# Interface mutations in a nanobody designed against a fungal NAD(P)-binding protein

The target is an NAD(P)-binding protein from Mycenaceae, possibly a single domain of it. The site consists mostly of loops, with some helix and strand residues.

Target sequence: MSESSQTVLVVGASRGIGLALVEQLAATAGTRTLGTVRTASSELAGRLPNVTFLPLDISSEESVAAAAASVPELDILIVNAGMGSRDPVTTTSTEKLATYLDVNVLGPHRVLRAFLPALRKGKSKKIAFISSSSGSLEIQATPTSIGLAGCYGTSKTALNMLMVQASNELNRAGEGFAVISIHPGWVATDMGNAHGPGGMPPADSARQMLELIGKVDTSKSGAFYRFDGEKMPW

Starting nanobody (VHH, 118 residues): QVQLVESGGGLVQAGGSLRLSCVVSGSTFSMNTMGWYRQAPGKQRELVAAIDPGGDTLYVDSVKGRFTISKDNAKKTVYLQMNSLKPEDTADYFCNLEEYGGRVRNVWGQGTQVTVSS

Modelled complex:
């Protein structure tokens, strides 16, 4: 009798890629699926009765700590919460850049620190940060760089370094973690299609990212991947 | 091995139109940023237009309103529609594909000549 089970948390699960991730995880045998939302939704809970939704505001240390207190053991953490728009660095206020850093960098940092005790009790020990090709220095230094870029890209580069440092620290300690960041592709989302009409369905990106996360181990830790497992340039 | 083959260049009078095509083999295509560059005699190769996987486009100012980049994922082809051509548009036109494999790699076609007579 196999009773292997795993607990997976998706931070930022109310819509788009995050919702697609919890939908697919909930359909996977042997998986306990947790997703975070800023505001409880009875409609969402009704649609996905096999998903446990937790309130979590990534910008609030207290909110993150409260959510973590309800999760004593965790195998896989997927951090999808973030914000993005077209905000050039030369014309966007410092205050708005600070908001990007708070949501896209400090938010994931709050989540990492708060849930690390639960992850240490889990078996799989996997952490995936949803990042972006906008955070690749090599890509963004090309003449054909298109997309959000700017302040958004600045924050996603910082997120990539956060991931690398977490991987280094946990691996030096011999804890057996796989820590990665993932570019989810050019995904069609409910907030309008920021990348035009050719965007990938969220379900397609989610499926491929879950396949990637399923295959990653400590030997693959500390790297930046595209949704399909291709290594991304830094 | 990714290969790019341009076609559609030629001689045209000022004010005229040409459509360039670039057929791509050996890549997924739909996941790559594609571009058109040009190089006039004695000048450096310069970007003209680019299109990303999501369909967003970029144009240099000198061609805005006159040139249109588009693509057909099923045919793995990127196009450059050039209208209201000027003698200054005379150049070799090159198709470009950005490929990732841990590094950014640029794949180039061999080019197609466009000559705009006054």
């Amino acid at each position: 009798m196999s009773e292997s089970s795993q607990t997976v948390l998706v931070v930022g699960a109310s819509r788009g890629i995050g919702l697609a991730l919890v939908e697919q995880l909930a359909a996977t045998a042997g998986t306990r699926t947790l997703g975070t939302v800023r505001t409880a939704s009875s409609e969402l809970a009704g649609r996905l009765p096999n998903v446990t939704f937790l309130p979590l505001d990534i910008s609030s240390e207290e909110s993150v700590a409260a959510a973590a207190a309800s999760v004593p053991e965790l195998d896989i953490l997927i951090v999808n919460a973030g914000m993005g728009s077209r905000d050039p660095v030369t014309t966007t206020s410092t205050e708005k850049l600070a908001t990007y850093l708070d949501v896209n960098v400090l938010g994931p940092h709050r989540v990492l620190r708060a849930f690390l005790p639960a992850l240490r009790k889990g078996k799989s020990k996997k952490i995936a940060f949803i990042s972006s090709s906008s955070g690749s220095l090599e890509i963004q230094a090309t003449p054909t760089s298109i997309g959000l870029a700017g302040c958004y890209g600045t924050s996603k580069t910082a997120l990539n370094m956060l991931m690398v440092q977490a991987s280094n620290e946990l691996n030096r300690a011999g804890e057996g973690f796989a820590v990665i960041s993932i570019h989810p592709g050019w995904v069609a989302t409910d907030m309008g299609n920021a990348h035009g009409p050719g965007g990938m369905p969220p379900a397609d990106s989610a499926r491929q990212m879950l396949e990637l996360i399923g295959k990653v181990d400590t030997s693959k830790s500390g790297a930046f991947y595209r949704f399909d497992g291709e290594k991304m340039p830094w | 091995q990714v290969q790019l083959v341009e076609s559609g260049g030629g001689l045209v009078q000022a004010g005229g139109s040409l459509r360039l095509s670039c057929v791509v083999s050996g890549s997924t295509f739909s996941m790559n940023t594609m571009g058109w560059y040009r190089q006039a005699p004695g000048k450096q190769r310069e970007l003209v237009a680019a299109i990303d996987p999501g369909g967003d486009t970029l144009y240099v100012d000198s061609v805005k309103g006159r040139f249109t980049i588009s693509k057909d994922n099923a045919k793995k082809t990127v196009y450059l529609q050039m209208n209201s051509l000027k003698p200054e548009d005379t150049a070799d036109y090159f198709c470009n594909l950005e490929e990732y494999g841990g590094r950014v790699r640029n794949v180039w076609g061999q080019g197609t000549q466009v000559t705009v007579s006054s």

All structures and binding effects are computed rather than measured. Numbering is sequential along each chain and follows no antibody scheme. Each round mutates the best design so far and is compared with it, and only improvements are carried forward.

## Round 1: Asp52Thr and Leu58Pro

In this model, Asp52Thr with Leu58Pro appears to leave the nanobody far worse at binding. Both original CDR2 residues rest against target Ile146, and the variant has no reliable placement. Proline may distort the backbone, although its effect cannot be separated from that of threonine.

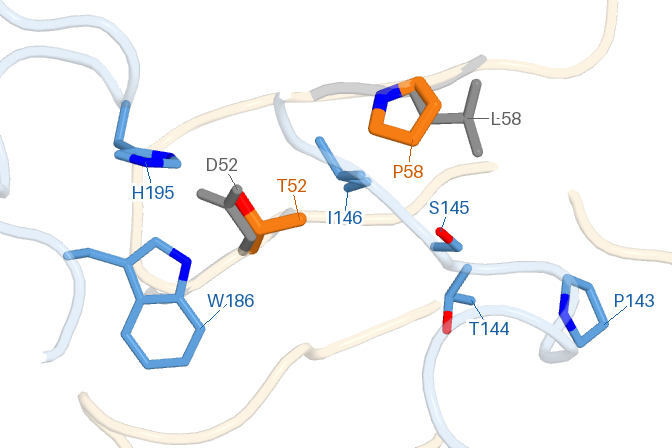
Asp52Thr and Leu58Pro are overlaid on the earlier pose near target Thr144, Ile146 and Trp186, with old side chains gray, new ones orange and target residues blue. These views use one predicted model apiece and draw its polar contacts as dashes; some don't hold up in repeat predictions, and the text doesn't count them.

## Round 2: Thr57Met and Arg103Ile

With Thr57Met and Arg103Ile, interaction is predicted to be strongly disfavoured. CDR2 Thr57 only grazes target Ile146, whereas CDR3 Arg103 forms a salt bridge with target Glu138. The variant's position is uncertain, but isoleucine cannot supply that charge pairing, which may contribute.

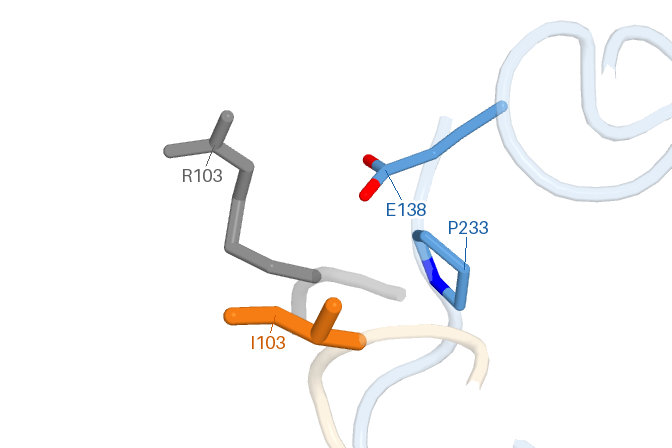
Arg103Ile is shown beside target Glu138 and Pro233.

## Round 3: Asp52Glu and Leu58Tyr

Variant Asp52Glu/Leu58Tyr is predicted to be strongly affinity-lowering. Both mutations enlarge side chains that already meet target Ile146. Crowding is plausible, but no dependable complex is available to confirm it.

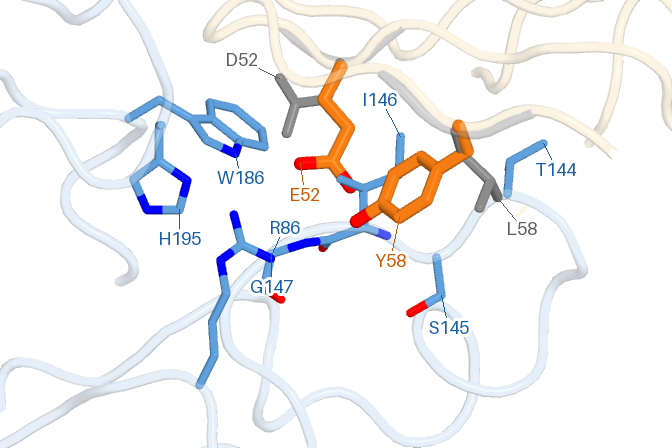
Asp52Glu and Leu58Tyr are overlaid on the earlier pose near target Arg86, Ile146 and Trp186.

## Round 4: Gly101Leu and Arg103Tyr

As modelled, Gly101Leu with Arg103Tyr makes binding much worse. Gly101 lightly brushes target Glu230 and Lys231, and Arg103 pairs with target Glu138. Reduced CDR3 flexibility or the lost charge could explain why no clear binding mode emerges.

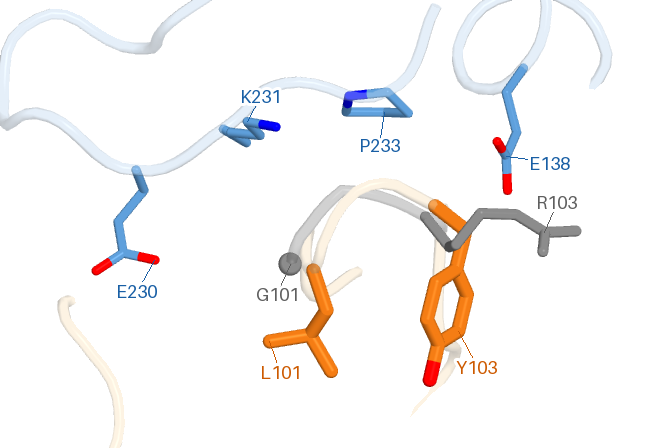
Gly101Leu and Arg103Tyr appear with target Glu138, Glu230, Lys231 and Pro233.

## Round 5: Gly54Gln and Asp56Phe

With Gly54Gln and Asp56Phe, interaction is expected to be disfavoured. In CDR2, Gly54 skims target Trp186 and the loop around Pro197, while Asp56 forms a salt bridge with target Arg86 and lies against His195. Phenylalanine removes the acidic partner, a possible cause, though the variant cannot be placed reliably.

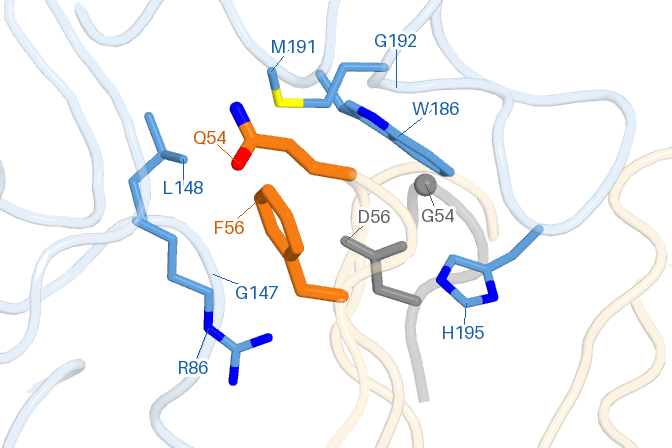
Gly54Gln and Asp56Phe are shown near target Arg86, Leu148, Trp186 and His195.

## Round 6: Asp56Pro and Tyr100Arg

Variant Asp56Pro/Tyr100Arg is computed to be sharply affinity-lowering. It removes the charge facing target Arg86 and replaces a CDR3 ring that lies against target Ile139 and Pro233. The resulting geometry is unresolved, but arginine probably suits that nonpolar patch poorly.

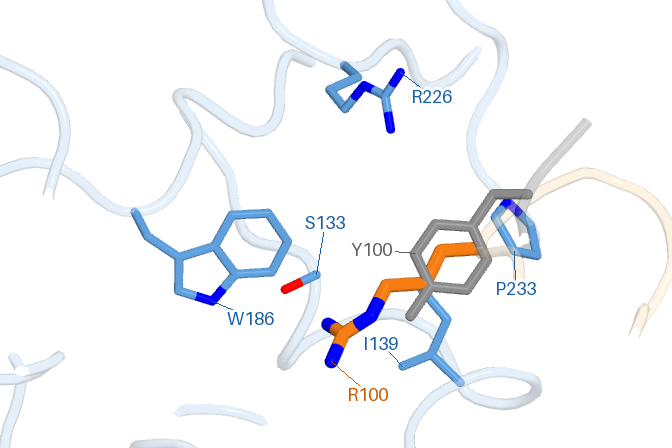
Tyr100Arg is overlaid on the earlier pose near target Ile139, Arg226 and Pro233.

## Round 7: Met31Glu and Gly101Ser

In this model, Met31Glu with Gly101Ser appears to improve binding, and both are carried forward. CDR1 Met31 contacts target Phe227. Glutamate keeps this contact, adds packing against target Gly185 and Trp186, and hydrogen-bonds to the Trp186 backbone.

Ser101 turns a marginal contact with target Glu230 into a hydrogen bond. Elsewhere, binder Asp56 and Glu98 gain packing while Leu47 and Leu58 lose some. The new polar contacts plausibly explain the gain, but neither mutation is tested alone.

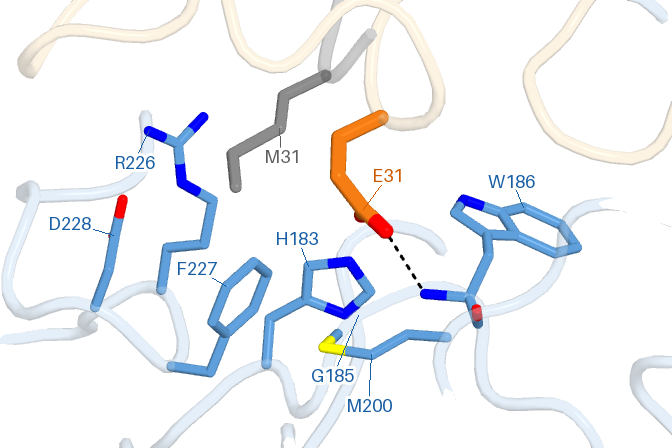
Met31Glu is shown with target Gly185, Trp186 and Phe227.

## Round 8: Glu98His and Val104Arg

With Glu98His and Val104Arg, interaction is predicted to be heavily disfavoured. In CDR3, Glu98 hydrogen-bonds to target Thr142 and Thr144. Val104 nestles among target Glu138, Ile139, Thr142 and Pro233, with its backbone bonded to Glu138. No credible complex results, perhaps because histidine cannot reproduce the carboxylate's bonds or arginine is too large.

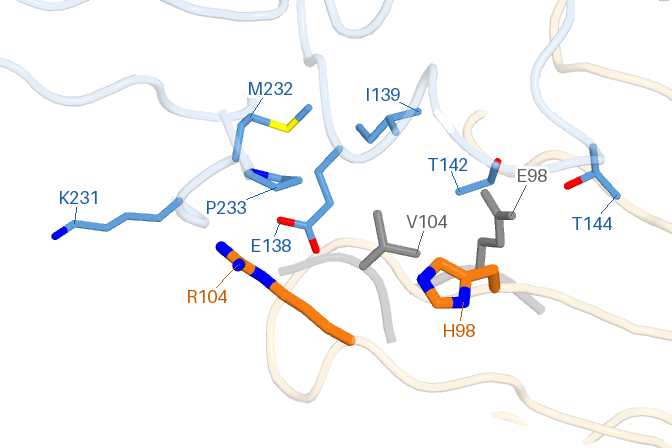
Glu98His and Val104Arg appear near target Glu138, Ile139, Thr142 and Thr144.

## Round 9: Ser30Asn and Val104Asn

Variant Ser30Asn/Val104Asn is predicted to lower affinity greatly. CDR1 Ser30 has no persistent target contact, so suspicion falls on placing a polar amide where Val104 meets target Ile139 and Pro233. Without a trustworthy structure, this remains an inference.

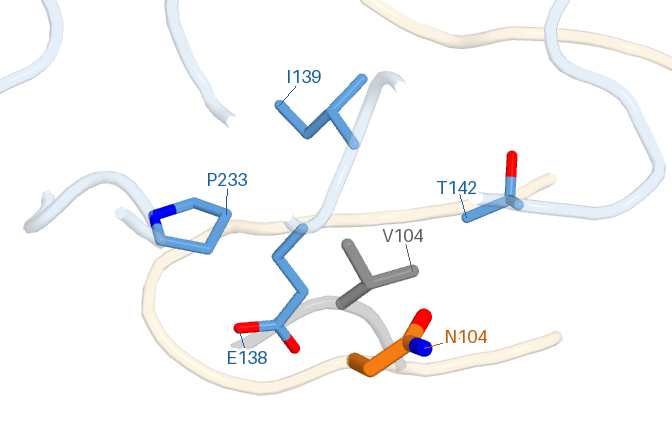
Val104Asn is shown among target Glu138, Ile139, Thr142 and Pro233.

## Round 10: Gly54Glu and Arg103Lys

As modelled, Gly54Glu with Arg103Lys leaves binding about the same, and neither is kept. Unlike glycine, Glu54 forms a salt bridge with target Arg86 and leans on Trp186. Lys103, although still positive, loses arginine's salt bridge to target Glu138. The gain and loss may cancel.

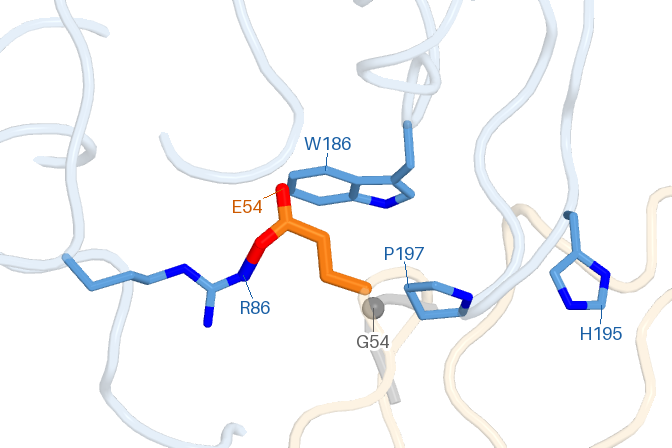
Gly54Glu appears with target Arg86, Trp186, His195 and Pro197.

## Round 11: Leu58Tyr and Arg103Leu

With Leu58Tyr and Arg103Leu, interaction is expected to be strongly disfavoured. Leu58 now only skirts the target loop from Pro143 to Ile146, while Arg103 still pairs with target Glu138. The variant's placement is unclear, and either the bulky ring or the missing charge could be responsible.

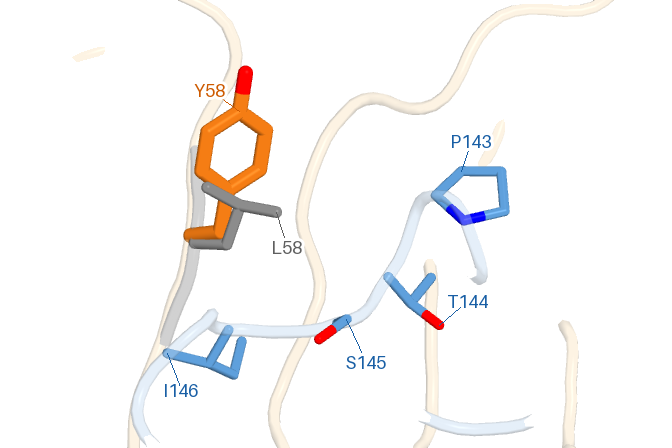
Leu58Tyr is overlaid on the earlier pose beside target Pro143 to Ile146.

## Round 12: Gly54Gln and Glu99Gln

Variant Gly54Gln/Glu99Gln is predicted to be affinity-enhancing and becomes the best design so far. Gln54 settles against target Trp186, which glycine scarcely reaches. CDR3 position 99 makes no lasting contact before or after, though removing its charge could matter indirectly.

Binder Tyr100 gains contact with target Met232, while binder Tyr37 loses packing on target Thr144 and Ser101 loses its hydrogen bond. Since Gly54Gln also occurs in round 5, Asp56Phe seems the likelier liability there.

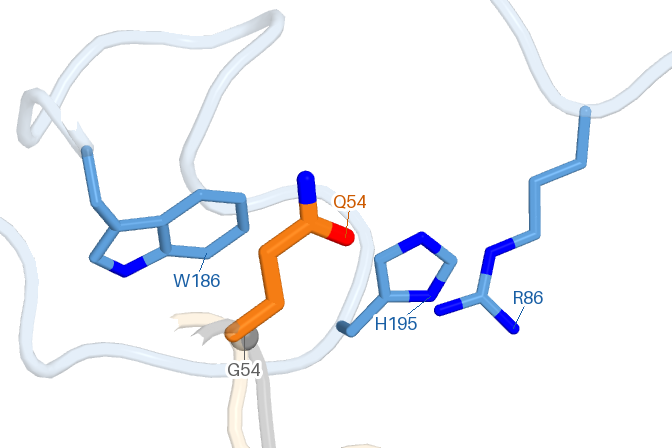
Gly54Gln is shown beside target Arg86, Trp186 and His195.

## Round 13: Ala50Ser and Gly102Lys

In this model, Ala50Ser with Gly102Lys appears to make binding far worse. CDR2 Ala50 abuts target Thr144, and CDR3 Gly102 forms a main-chain hydrogen bond with the backbone of target Lys231. No reliable arrangement emerges, possibly because a side chain at 102 disturbs this close approach.

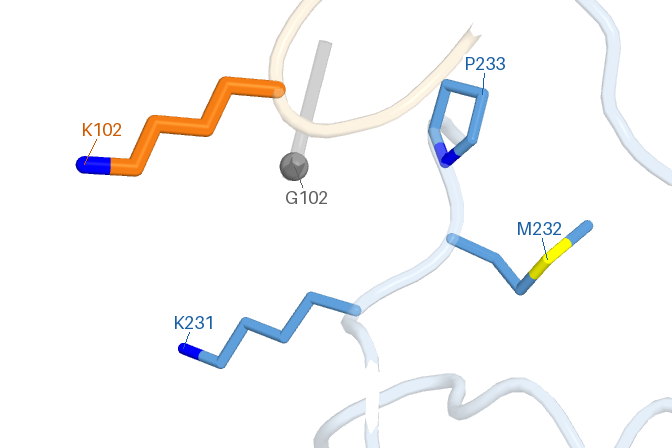
Gly102Lys appears beside target Lys231, Met232 and Pro233.

## Round 14: Thr57Val and Gly102Ala

With Thr57Val and Gly102Ala, interaction is computed to be strongly disfavoured. Thr57 hardly reaches target Ile146, and valine is similar in size. The failure to find a clear binding mode therefore suggests that even a methyl group at 102 disrupts the backbone pairing with target Lys231.

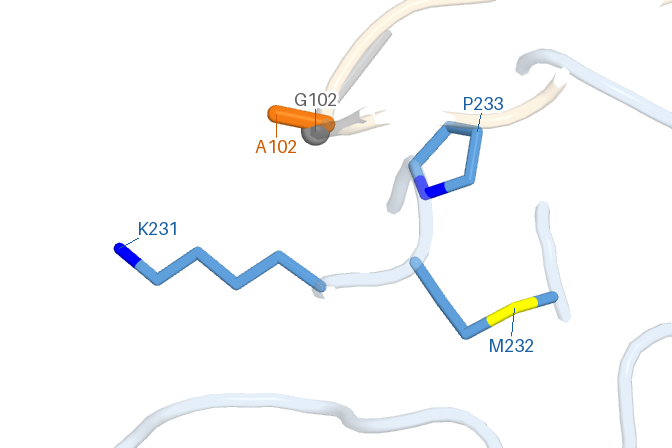
Gly102Ala is shown near target Lys231, Met232 and Pro233.

## Round 15: Asp56Tyr and Arg103Lys

Variant Asp56Tyr/Arg103Lys is predicted to be affinity-lowering. Tyr56 retains contact with target Ile146 and Leu148 and adds packing on Arg86 and His195, but a hydrogen bond replaces the Arg86 salt bridge. Lys103 again loses the bridge to target Glu138, and binder Tyr100 loses contact with target Met232. Extra packing apparently fails to offset these losses.

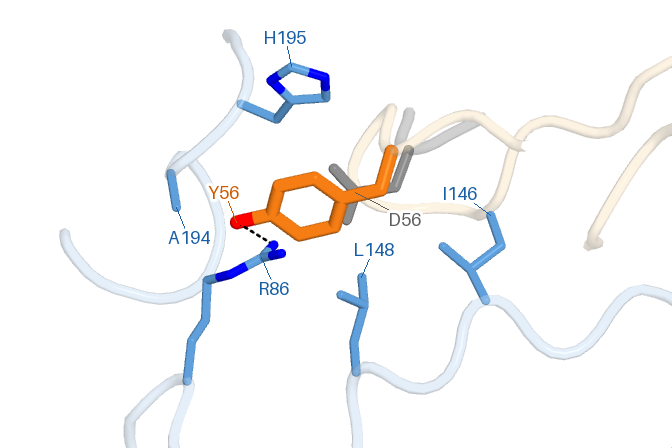
Asp56Tyr appears among target Arg86, Ile146, Leu148 and His195.

## Round 16: Asp56Glu and Tyr100Leu

As modelled, Asp56Glu with Tyr100Leu leaves binding much weaker. Glutamate keeps the charge facing target Arg86 but is longer, and leucine lacks the ring that covers target Ile139, Met232 and Pro233. Shape may matter at either position, though the variant's geometry is too uncertain to tell.

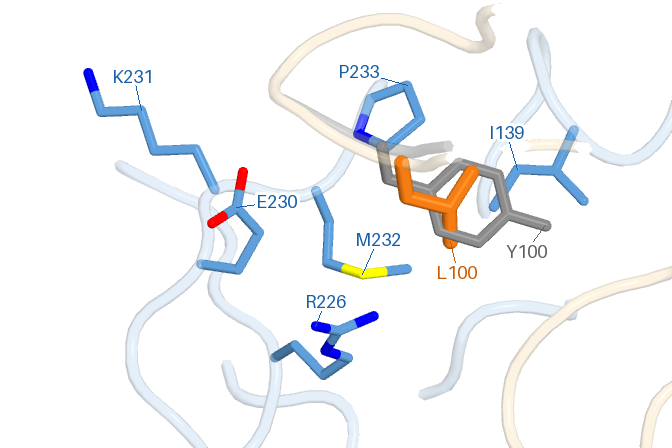
Tyr100Leu is shown with target Ile139, Met232 and Pro233.

## Round 17: Gly55Arg and Leu58Arg

With Gly55Arg and Leu58Arg, interaction is predicted to be favoured, and both are kept. CDR2 position 55, previously without a stable contact, now lies against target Pro197 and hydrogen-bonds to its backbone.

Arg58 trades leucine's packing on target Thr144 for contact with target Ile146 and hydrogen bonds to the Pro143 and Ser145 backbone. Binder framework Tyr37 regains contact with target Thr144. Arginine's reach and hydrogen-bond donors plausibly suit the carbonyls of these loops.

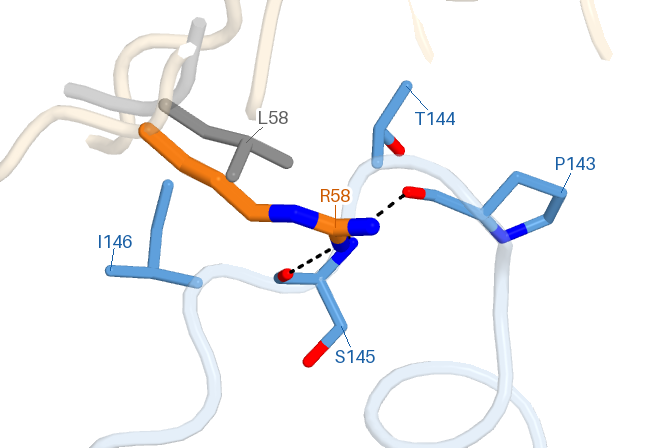
Leu58Arg appears beside target Pro143, Thr144, Ser145 and Ile146.

## Final design

The best design overall comes from round 17 and carries Met31Glu, Gly54Gln, Gly55Arg, Leu58Arg, Glu99Gln and Gly101Ser. It is predicted to bind far better than the starting nanobody, with moderate confidence in the modelled interface.

Final sequence: QVQLVESGGGLVQAGGSLRLSCVVSGSTFSENTMGWYRQAPGKQRELVAAIDPQRDTRYVDSVKGRFTISKDNAKKTVYLQMNSLKPEDTADYFCNLEQYSGRVRNVWGQGTQVTVSS

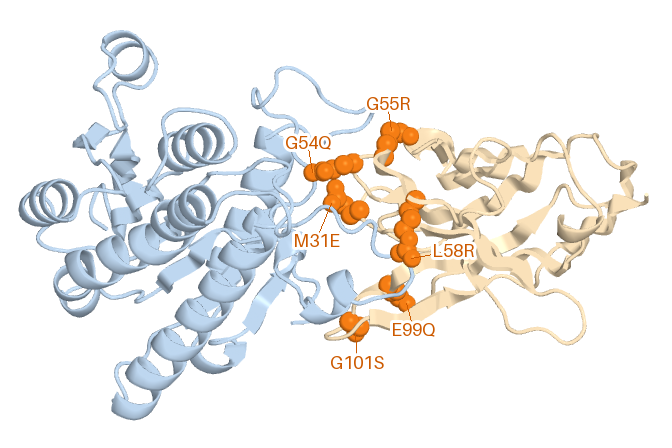
The final complex is shown with the target pale blue, the binder pale orange and side chains that differ from the start as orange spheres.

## What this target wants from a binder

Because mutations come in pairs, preferences at single positions are inferred. The predictions favour long polar side chains that reach the target's loop backbones: glutamate at binder position 31 and arginine at 55 and 58. They also favour Gln54 against target Trp186, where it ultimately hydrogen-bonds to target Arg86 as well.

The favoured binder retains Asp56 opposite target Arg86, Asp52 against target Ile146, and Glu98 bonded to target Thr142 and Thr144. Its aromatic Tyr100 and compact, nonpolar Val104 cover target Ile139 and Pro233, while Gly102 pairs with the target backbone. Uncharged replacements for binder Arg103 all accompany large predicted losses, although its salt bridge is not among the final contacts.

The predictions argue against a side chain at binder position 102, polar residues at 104, proline or tyrosine at 58, and replacing Asp52, Asp56 or Tyr100.